Substitutions in a minibinder against a helix-turn-helix transcriptional regulator

The target was a helix-turn-helix transcriptional regulator from Eubacteriales, possibly a single domain of the full protein.

Target sequence: MDELQPFITLEKTVHIFRLLAENMNYFPDYDKDTEDTLALTTMIGYVQKNYPHKIMLKDISSSGNCCKTKCTSLFQKYLNTSPMVYLNRYRLEKSVFLLQNTTMSVTEIAYTCGFSNSSYFCELFHKYYNTTPGKFRSSNR

Starting binder sequence: SKINRLINKIKVYEKPLGIDLKEVLEEALEKKGGNEEDLEEVVERRLKERKGMPLTEEDKKESKEMIRLIFELRKEIEKKLAAA

Here is the predicted structure of the unmutated complex.
């Protein structure tokens, strides 16, 4: 009995995670929470595809077929952030790849990632990574 | 249902974290049968590899919440299986 307990537990865990993996793209029941998470996922995808360009809140909300207020509430409810803060976090993440893998100037990277000025980019980079873009590149060459 | 709500909440994290949940779950199962520690290790490793930097506090918060939801989902599925 006790010797079989780890195998039964492991088998159940494998079964549950396999069902989860197989059903990640399936939507069997449609309710309000399902509509909301689909809209949010669509808006996240819009940000990730369009981040290098100018994006206004209305562009994000329209991509999810919802108003600005609904868009903001969904980002707050599920991700505890605002849509525009999420956009800038995503842009920063993309800047890390460019800092590590190119010789582009910090200014060129800022504009390539969609920031409207490099001073704000550097300030935000410091906020999230506790270093400057230039210092980061020098330390991680 | 609660199970569907949990699935939808978990899937919200795929794009922000840049992970494929199926691949992560399968890798964690290969290690030690997918316990919480194994799943956390896999998620953090993939995030570090993708970012090329240590995880931010936001990254850690988001990954921990996703993992918490996955194990909450496990509990709900186990309840349904026991009731059947």

All structures and binding outcomes described here were computed, and none was checked by experiment.

Step 1 made the substitution V43A in the binder's third helix and gave a predicted loss in binding. V43 had no consistent contact with the target, yet the variant could not be placed on the target with confidence. A smaller side chain may have loosened the binder's own packing, but the contacts offered no explanation. The starting design was retained.

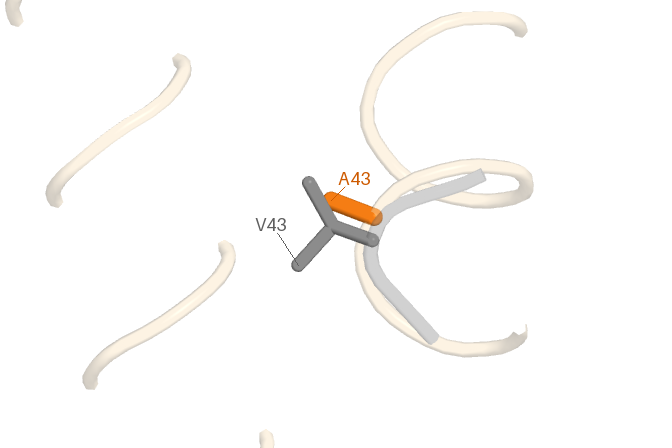
The V43A site, with no target residue near enough to draw; close-ups show the old side chain in gray, the new one in orange and target residues in blue. Here and below, any dashes link polar atoms that lie close in one sampled model; the description keeps to bonds found in a majority of the models.

Step 2 tried P16R in the first helix, which was predicted to boost binding. The proline had rested against target I44, L79 and Y86. Arginine gave up I44, kept L79 and Y86, and reached target E93 to form a salt bridge, although it also came near the positive charge of target R89. Elsewhere, binder N8 gained a hydrogen bond to target D33, binder V12 met target T41, and binder K15 left target G45. The salt bridge may have helped, as may removing a proline from a helix. This became the best design so far.

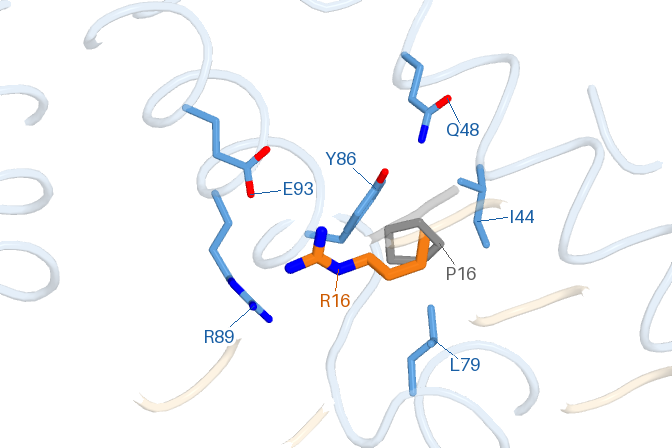
P16R with target I44, Q48, L79, Y86, R89 and E93.

In step 3, R74F in the fourth helix left predicted binding about the same. Arginine had formed a hydrogen bond with target T13 and touched I16, whereas phenylalanine lay against target I16, F17 and L20. The added nonpolar contact plausibly made up for the missing hydrogen bond and no more. The substitution was not adopted.

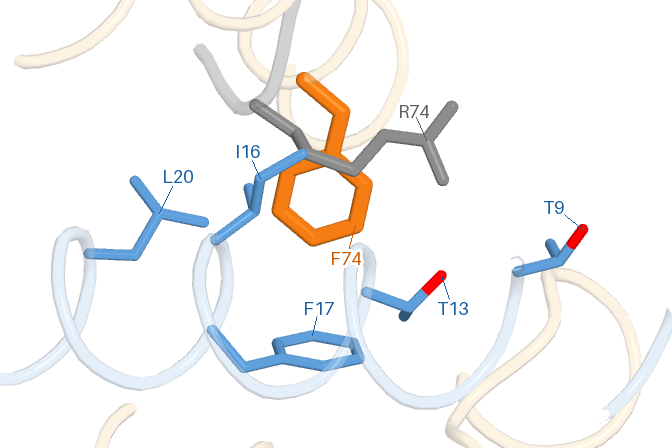
R74F with target T9, T13, I16, F17 and L20.

Step 4, K22R in the second helix, made no appreciable difference to predicted binding. The side chain's contact moved from target A21 to target F17. Both residues are long, flexible and positive, and either seemed able to lie along this target helix. K22 stayed.

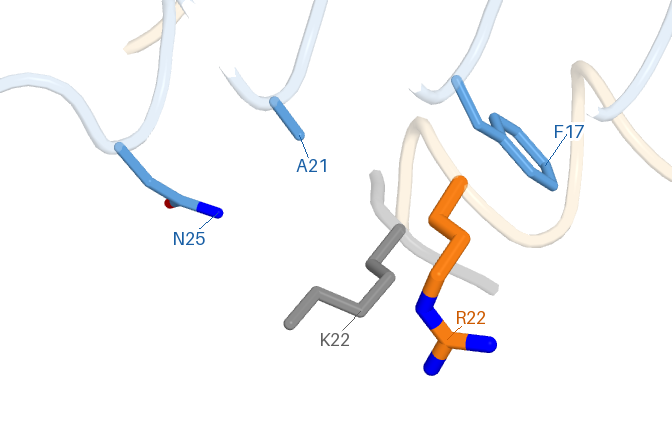
K22R with target F17, A21 and N25.

Step 5 combined K32R+F71L+L73P and was predicted to bind worse. Binder K32, in the second helix, had only grazed target L10, while F71 and L73 in the fourth helix had sat against target F17 and L20, respectively. The variant had no reliable modelled placement, so its new contacts could not be read. A proline within a helix was the natural suspect, since it cannot donate a backbone hydrogen bond, but its effect was not separated from the others. The set was discarded.

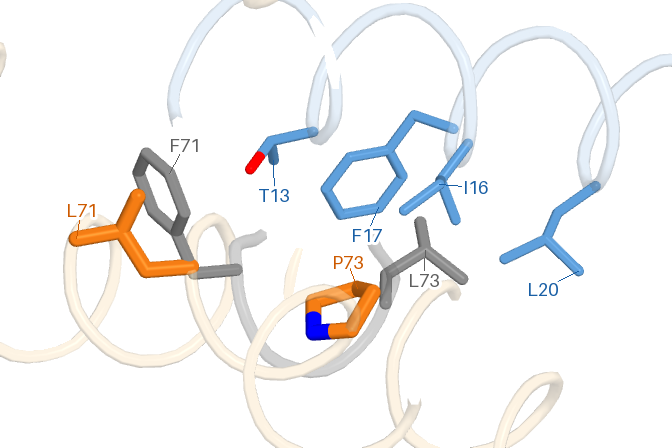
F71L+L73P with target T13, I16, F17 and L20.

Step 6 introduced K9R in the first helix and produced a predicted gain. Lysine and arginine both lay against target Y78, so the result was not explained by any new partner. The flat guanidinium group of arginine may have fitted the aromatic ring better than the amine of lysine did. R9 joined R16 in the best design so far.

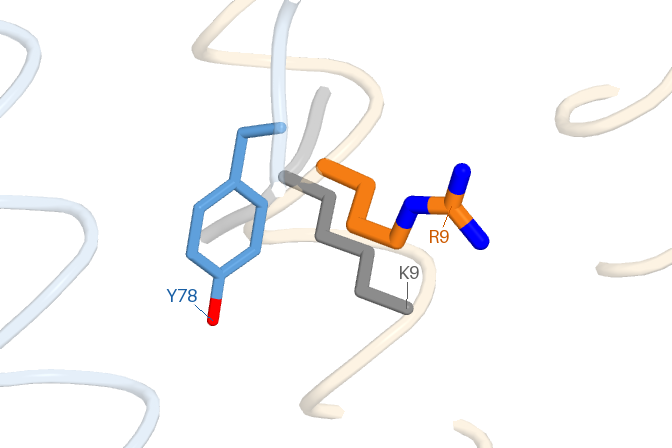
K9R with target Y78.

Step 7 made the same exchange two positions along, K11R, with predicted binding essentially unchanged. Arginine reproduced what lysine had done, touching target M24 and donating a hydrogen bond to its backbone. A backbone carbonyl can accept that bond from either side chain, which probably made the two interchangeable. K11 was kept.

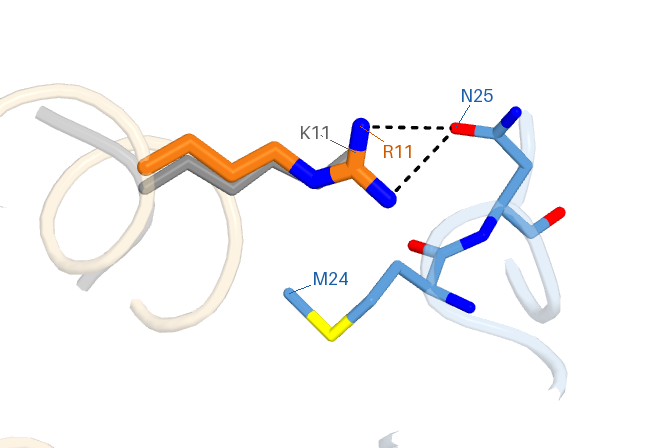
K11R with target M24 and N25.

In step 8, I77Y in the fourth helix was neutral for predicted binding. Isoleucine had touched target L20 in the best design so far, and tyrosine touched target I16 and L19 instead. The larger side chain seemed merely to trade one part of a nonpolar surface for another, and it was not carried forward.

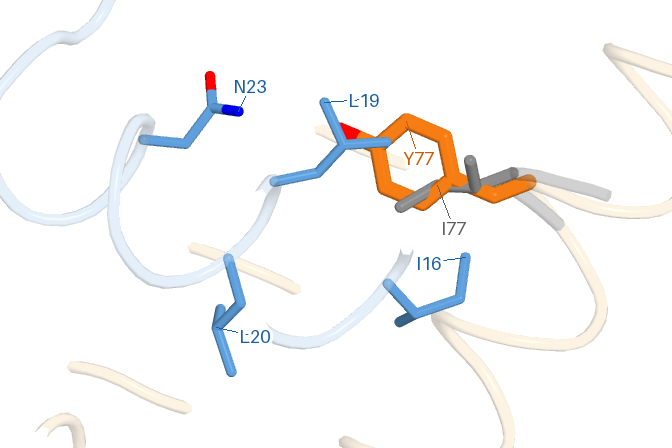
I77Y with target I16, L19, L20 and N23.

Step 9, N4Y+R5E+M53W, brought a large predicted loss. In the first helix, position 4 exchanged a hydrogen bond with target T34 for contact with target F27, and position 5 put a negative glutamate near target D33, where a positive arginine had been. In the loop after the third helix, W53 kept the methionine's contact with target V96 and added Y129. Binder N8 lost its hydrogen bond to target D33 and gained one to T37, and binder K11 lost its bond to the target M24 backbone. Repulsion at D33 and a disturbed first helix were plausible causes, though no single substitution could be blamed. All three were dropped.

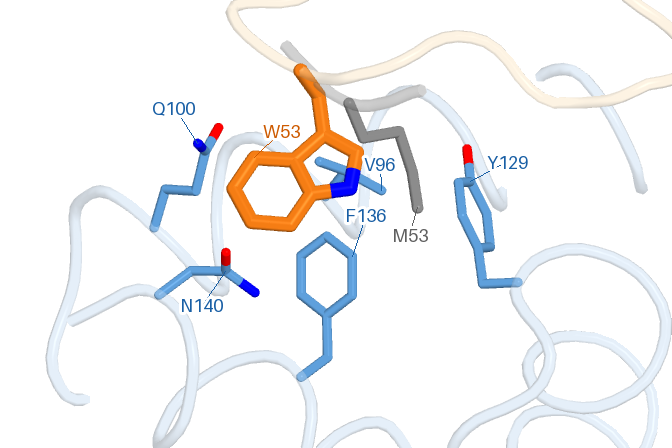
M53W with target V96, Q100, Y129, F136 and N140.

Step 10 applied R16F+V43A+R74F and was predicted to bind far better. Binder F16 kept the contacts with target L79 and Y86 and added I44 and T81, giving up both the salt bridge to E93 and the unfavorable approach to R89. A43, like the valine, had no lasting target contact, and position 74 shifted from target F17 to I16. Binder L29 moved from target V14 to L10, binder T56 reached target Y128, and binder D59 was no longer near the like charge of target E93.

On their own in earlier backgrounds, V43A had given a predicted loss and R74F no change. That pointed to the aromatic ring filling a largely nonpolar patch, although this step alone could not establish it. All three substitutions entered the best design so far.

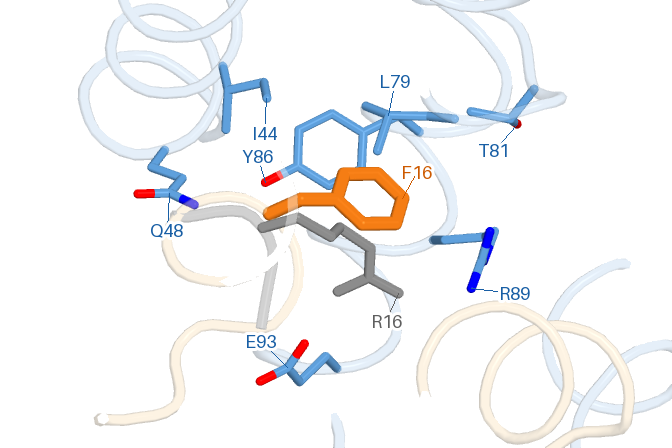
R16F with target I44, Q48, L79, T81, Y86, R89 and E93.

Step 11 tested I7Q in the first helix, and predicted binding held level. Isoleucine had touched target N23 and M24, while glutamine retained only M24, and binder N4 picked up a hydrogen bond to target T34. The position apparently did not require a strictly nonpolar side chain. I7 remained.

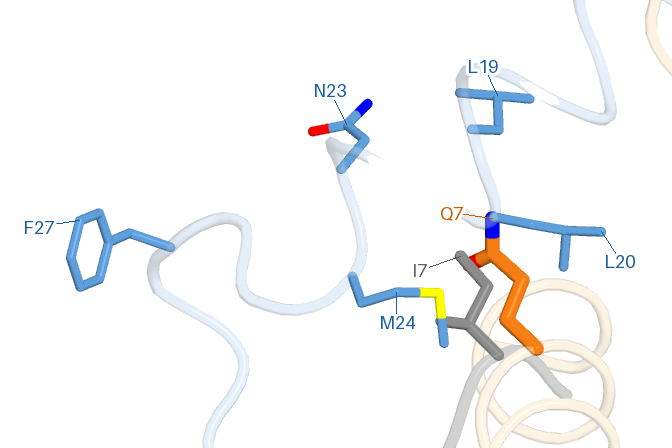
I7Q with target L19, L20, N23, M24 and F27.

With L29V in the second helix, step 12 was predicted to bind about as well as the best design so far. Leucine had contacted target L10 and T13, and valine contacted L10 and V14. The shorter side chain still found nonpolar partners, suggesting a loose fit here. It was not taken up.

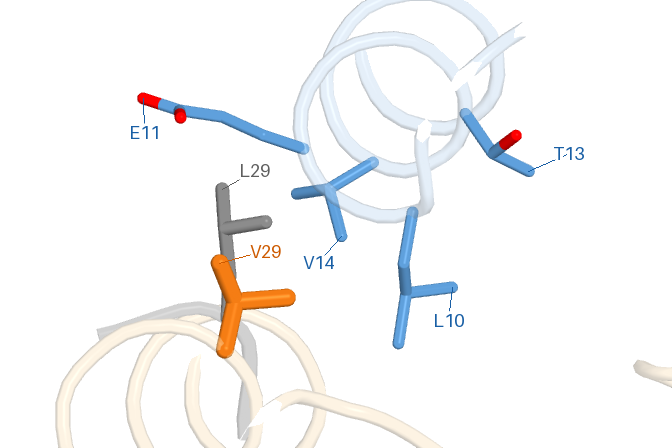
L29V with target L10, E11, T13 and V14.

Step 13 made N4D+Y13S+F74E, which was predicted to diminish binding. Binder N4 had only brushed target F27 and D29, and aspartate placed a like charge near D29. Binder Y13 had lain against target L79 and formed a hydrogen bond to the backbone of Y78, whereas the short serine held no consistent contact. E74 touched target T13 in place of I16, and binder N8 lost its hydrogen bond to target D33. Charge repulsion and lost nonpolar contact could each have contributed, and the combination was set aside.

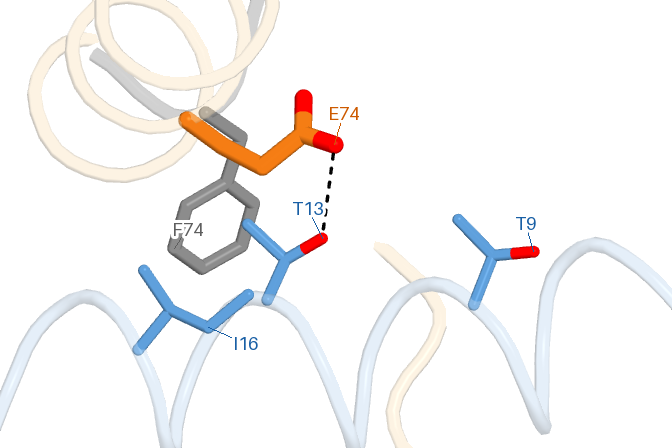
F74E with target T9, T13 and I16.

Step 14, L29W, had little effect on predicted binding. Tryptophan lost the leucine's contacts with target L10 and T13 and made no stable ones of its own. Together with L29V, this suggested that binder position 29 contributed little to the interface. Leucine was retained.

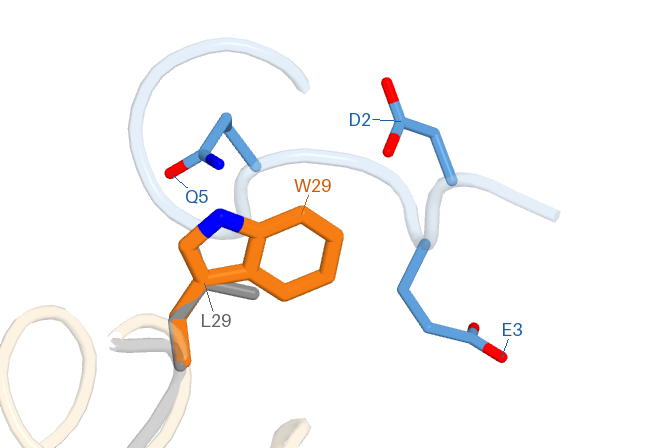
L29W, with the old binder laid onto the new pose and target D2, E3 and Q5 drawn.

In step 15, K61F in the fourth helix gave neither a predicted gain nor a loss. Lysine and phenylalanine each only skimmed target N80, and binder N4 again gained a hydrogen bond to target T34. An aromatic ring probably had too little surface within reach to be useful, and K61 stayed.

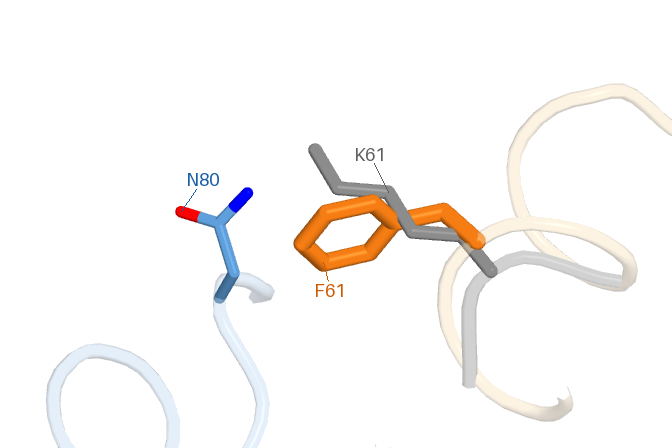
K61F with target N80.

Step 16 made F74V, and predicted binding was much as before. Valine touched target I16 just as phenylalanine had. The ring at binder position 74 therefore seemed dispensable, in keeping with the neutral result of R74F in step 3. The best design so far kept F74.

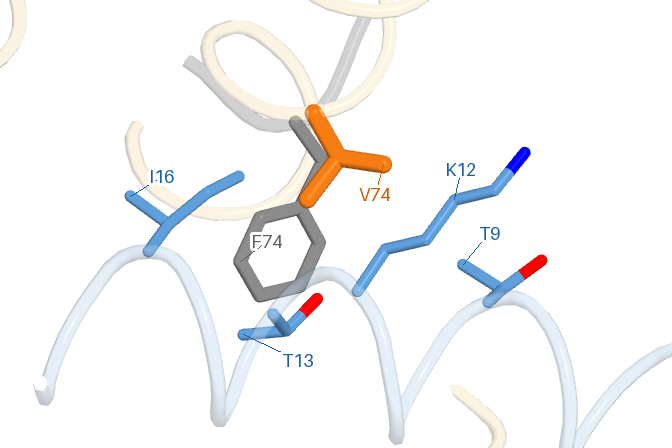
F74V with target T9, K12, T13 and I16.

Step 17 was the reversion F16R, and the predicted loss was large. Arginine kept target L79 and Y86, lost I44 and T81, and sat near the positive R89, this time without a salt bridge to E93. The binder shifted on the target, and its V12 gained target T41. However, binder Y13 lost its hydrogen bond to the target Y78 backbone, and binder D59 lost its salt bridge with target R89.

Because only position 16 changed, this supported F16 as a major source of the predicted gain in step 10. Arginine had improved on proline, but a large uncharged ring appeared to suit the patch much better. F16 was kept.

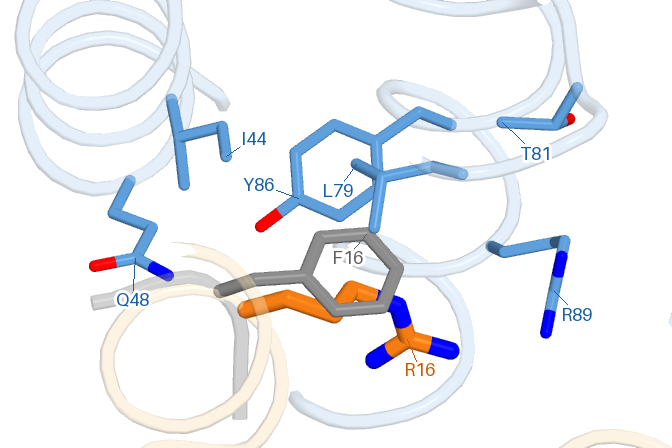
F16R with target I44, Q48, L79, T81, Y86 and R89.

In step 18, Y13W in the first helix left predicted binding roughly where it was. Tryptophan kept the contact with target L79 but not the hydrogen bond to the Y78 backbone. Binder K51 came near the like charge of target R89, and binder T56 left target Y128. Aromatic contact with L79 may have mattered more than the hydrogen bond. Y13 remained in place.

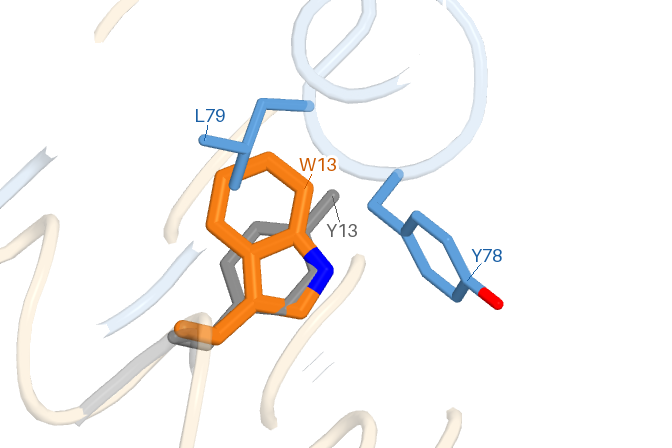
Y13W with target Y78 and L79.

Step 19 combined R5G+F16V+E78R and was predicted to bind far worse. Binder G5 kept hardly any of the arginine's contact with target D33. V16 still touched target I44, L79 and Y86 but no longer reached T81. In the fourth helix, binder E78 had formed a salt bridge with target K12, whereas R78 only grazed target T9 and T13. Binder M53 also exchanged target F136 for E93. An underfilled patch, a missing salt bridge and a helix-weakening glycine were all possible causes that could not be told apart. None of the three was kept.

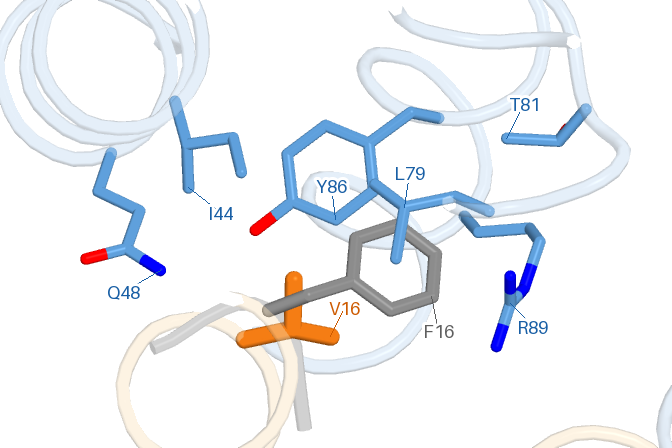
F16V with target I44, Q48, L79, T81, Y86 and R89.

The best design overall was the one from step 10, which differed from the start by K9R+P16F+V43A+R74F. It was predicted to bind far better than the starting design, with a confidently modelled interface.

Final binder sequence: SKINRLINRIKVYEKFLGIDLKEVLEEALEKKGGNEEDLEEVAERRLKERKGMPLTEEDKKESKEMIRLIFELFKEIEKKLAAA

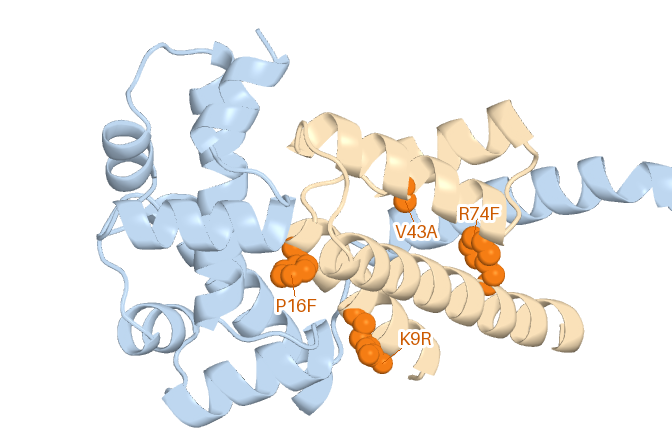
The whole final complex, with the target in pale blue, the binder in pale orange and side chains that differ from the start as orange spheres.

Taken together, the predictions favored a binder anchored by its first helix. The clearest preference was for a large aromatic side chain at position 16, against target I44, L79, T81 and Y86. Beside it, binder V12 covered target T37, L40 and L79, tyrosine or tryptophan served at position 13 against target L79, and arginine was preferred to lysine at position 9 against target Y78. Binder N8 supplied hydrogen bonds to target D33 and T34.

The favored design also matched the target's charges, with binder R50 and K51 pairing with target E93, binder D59 and E62 with target R89, and binder E78 with target K12. Binder M53 lay against target V96, Y129 and F136. None of these positions was varied alone, so their importance was inferred from the modelled structure. Binder positions 7, 11, 22, 29, 61, 74 and 77 tolerated the single substitutions tried, with no predicted gain.

The predictions argued most directly against replacing F16 with a positive side chain near target R89. With less certainty, since these changes came in groups, they also disfavored acidic residues near target D29 and D33, small side chains at binder positions 13 and 16, reversing the charge of binder E78, and putting proline or glycine into the contacting helices.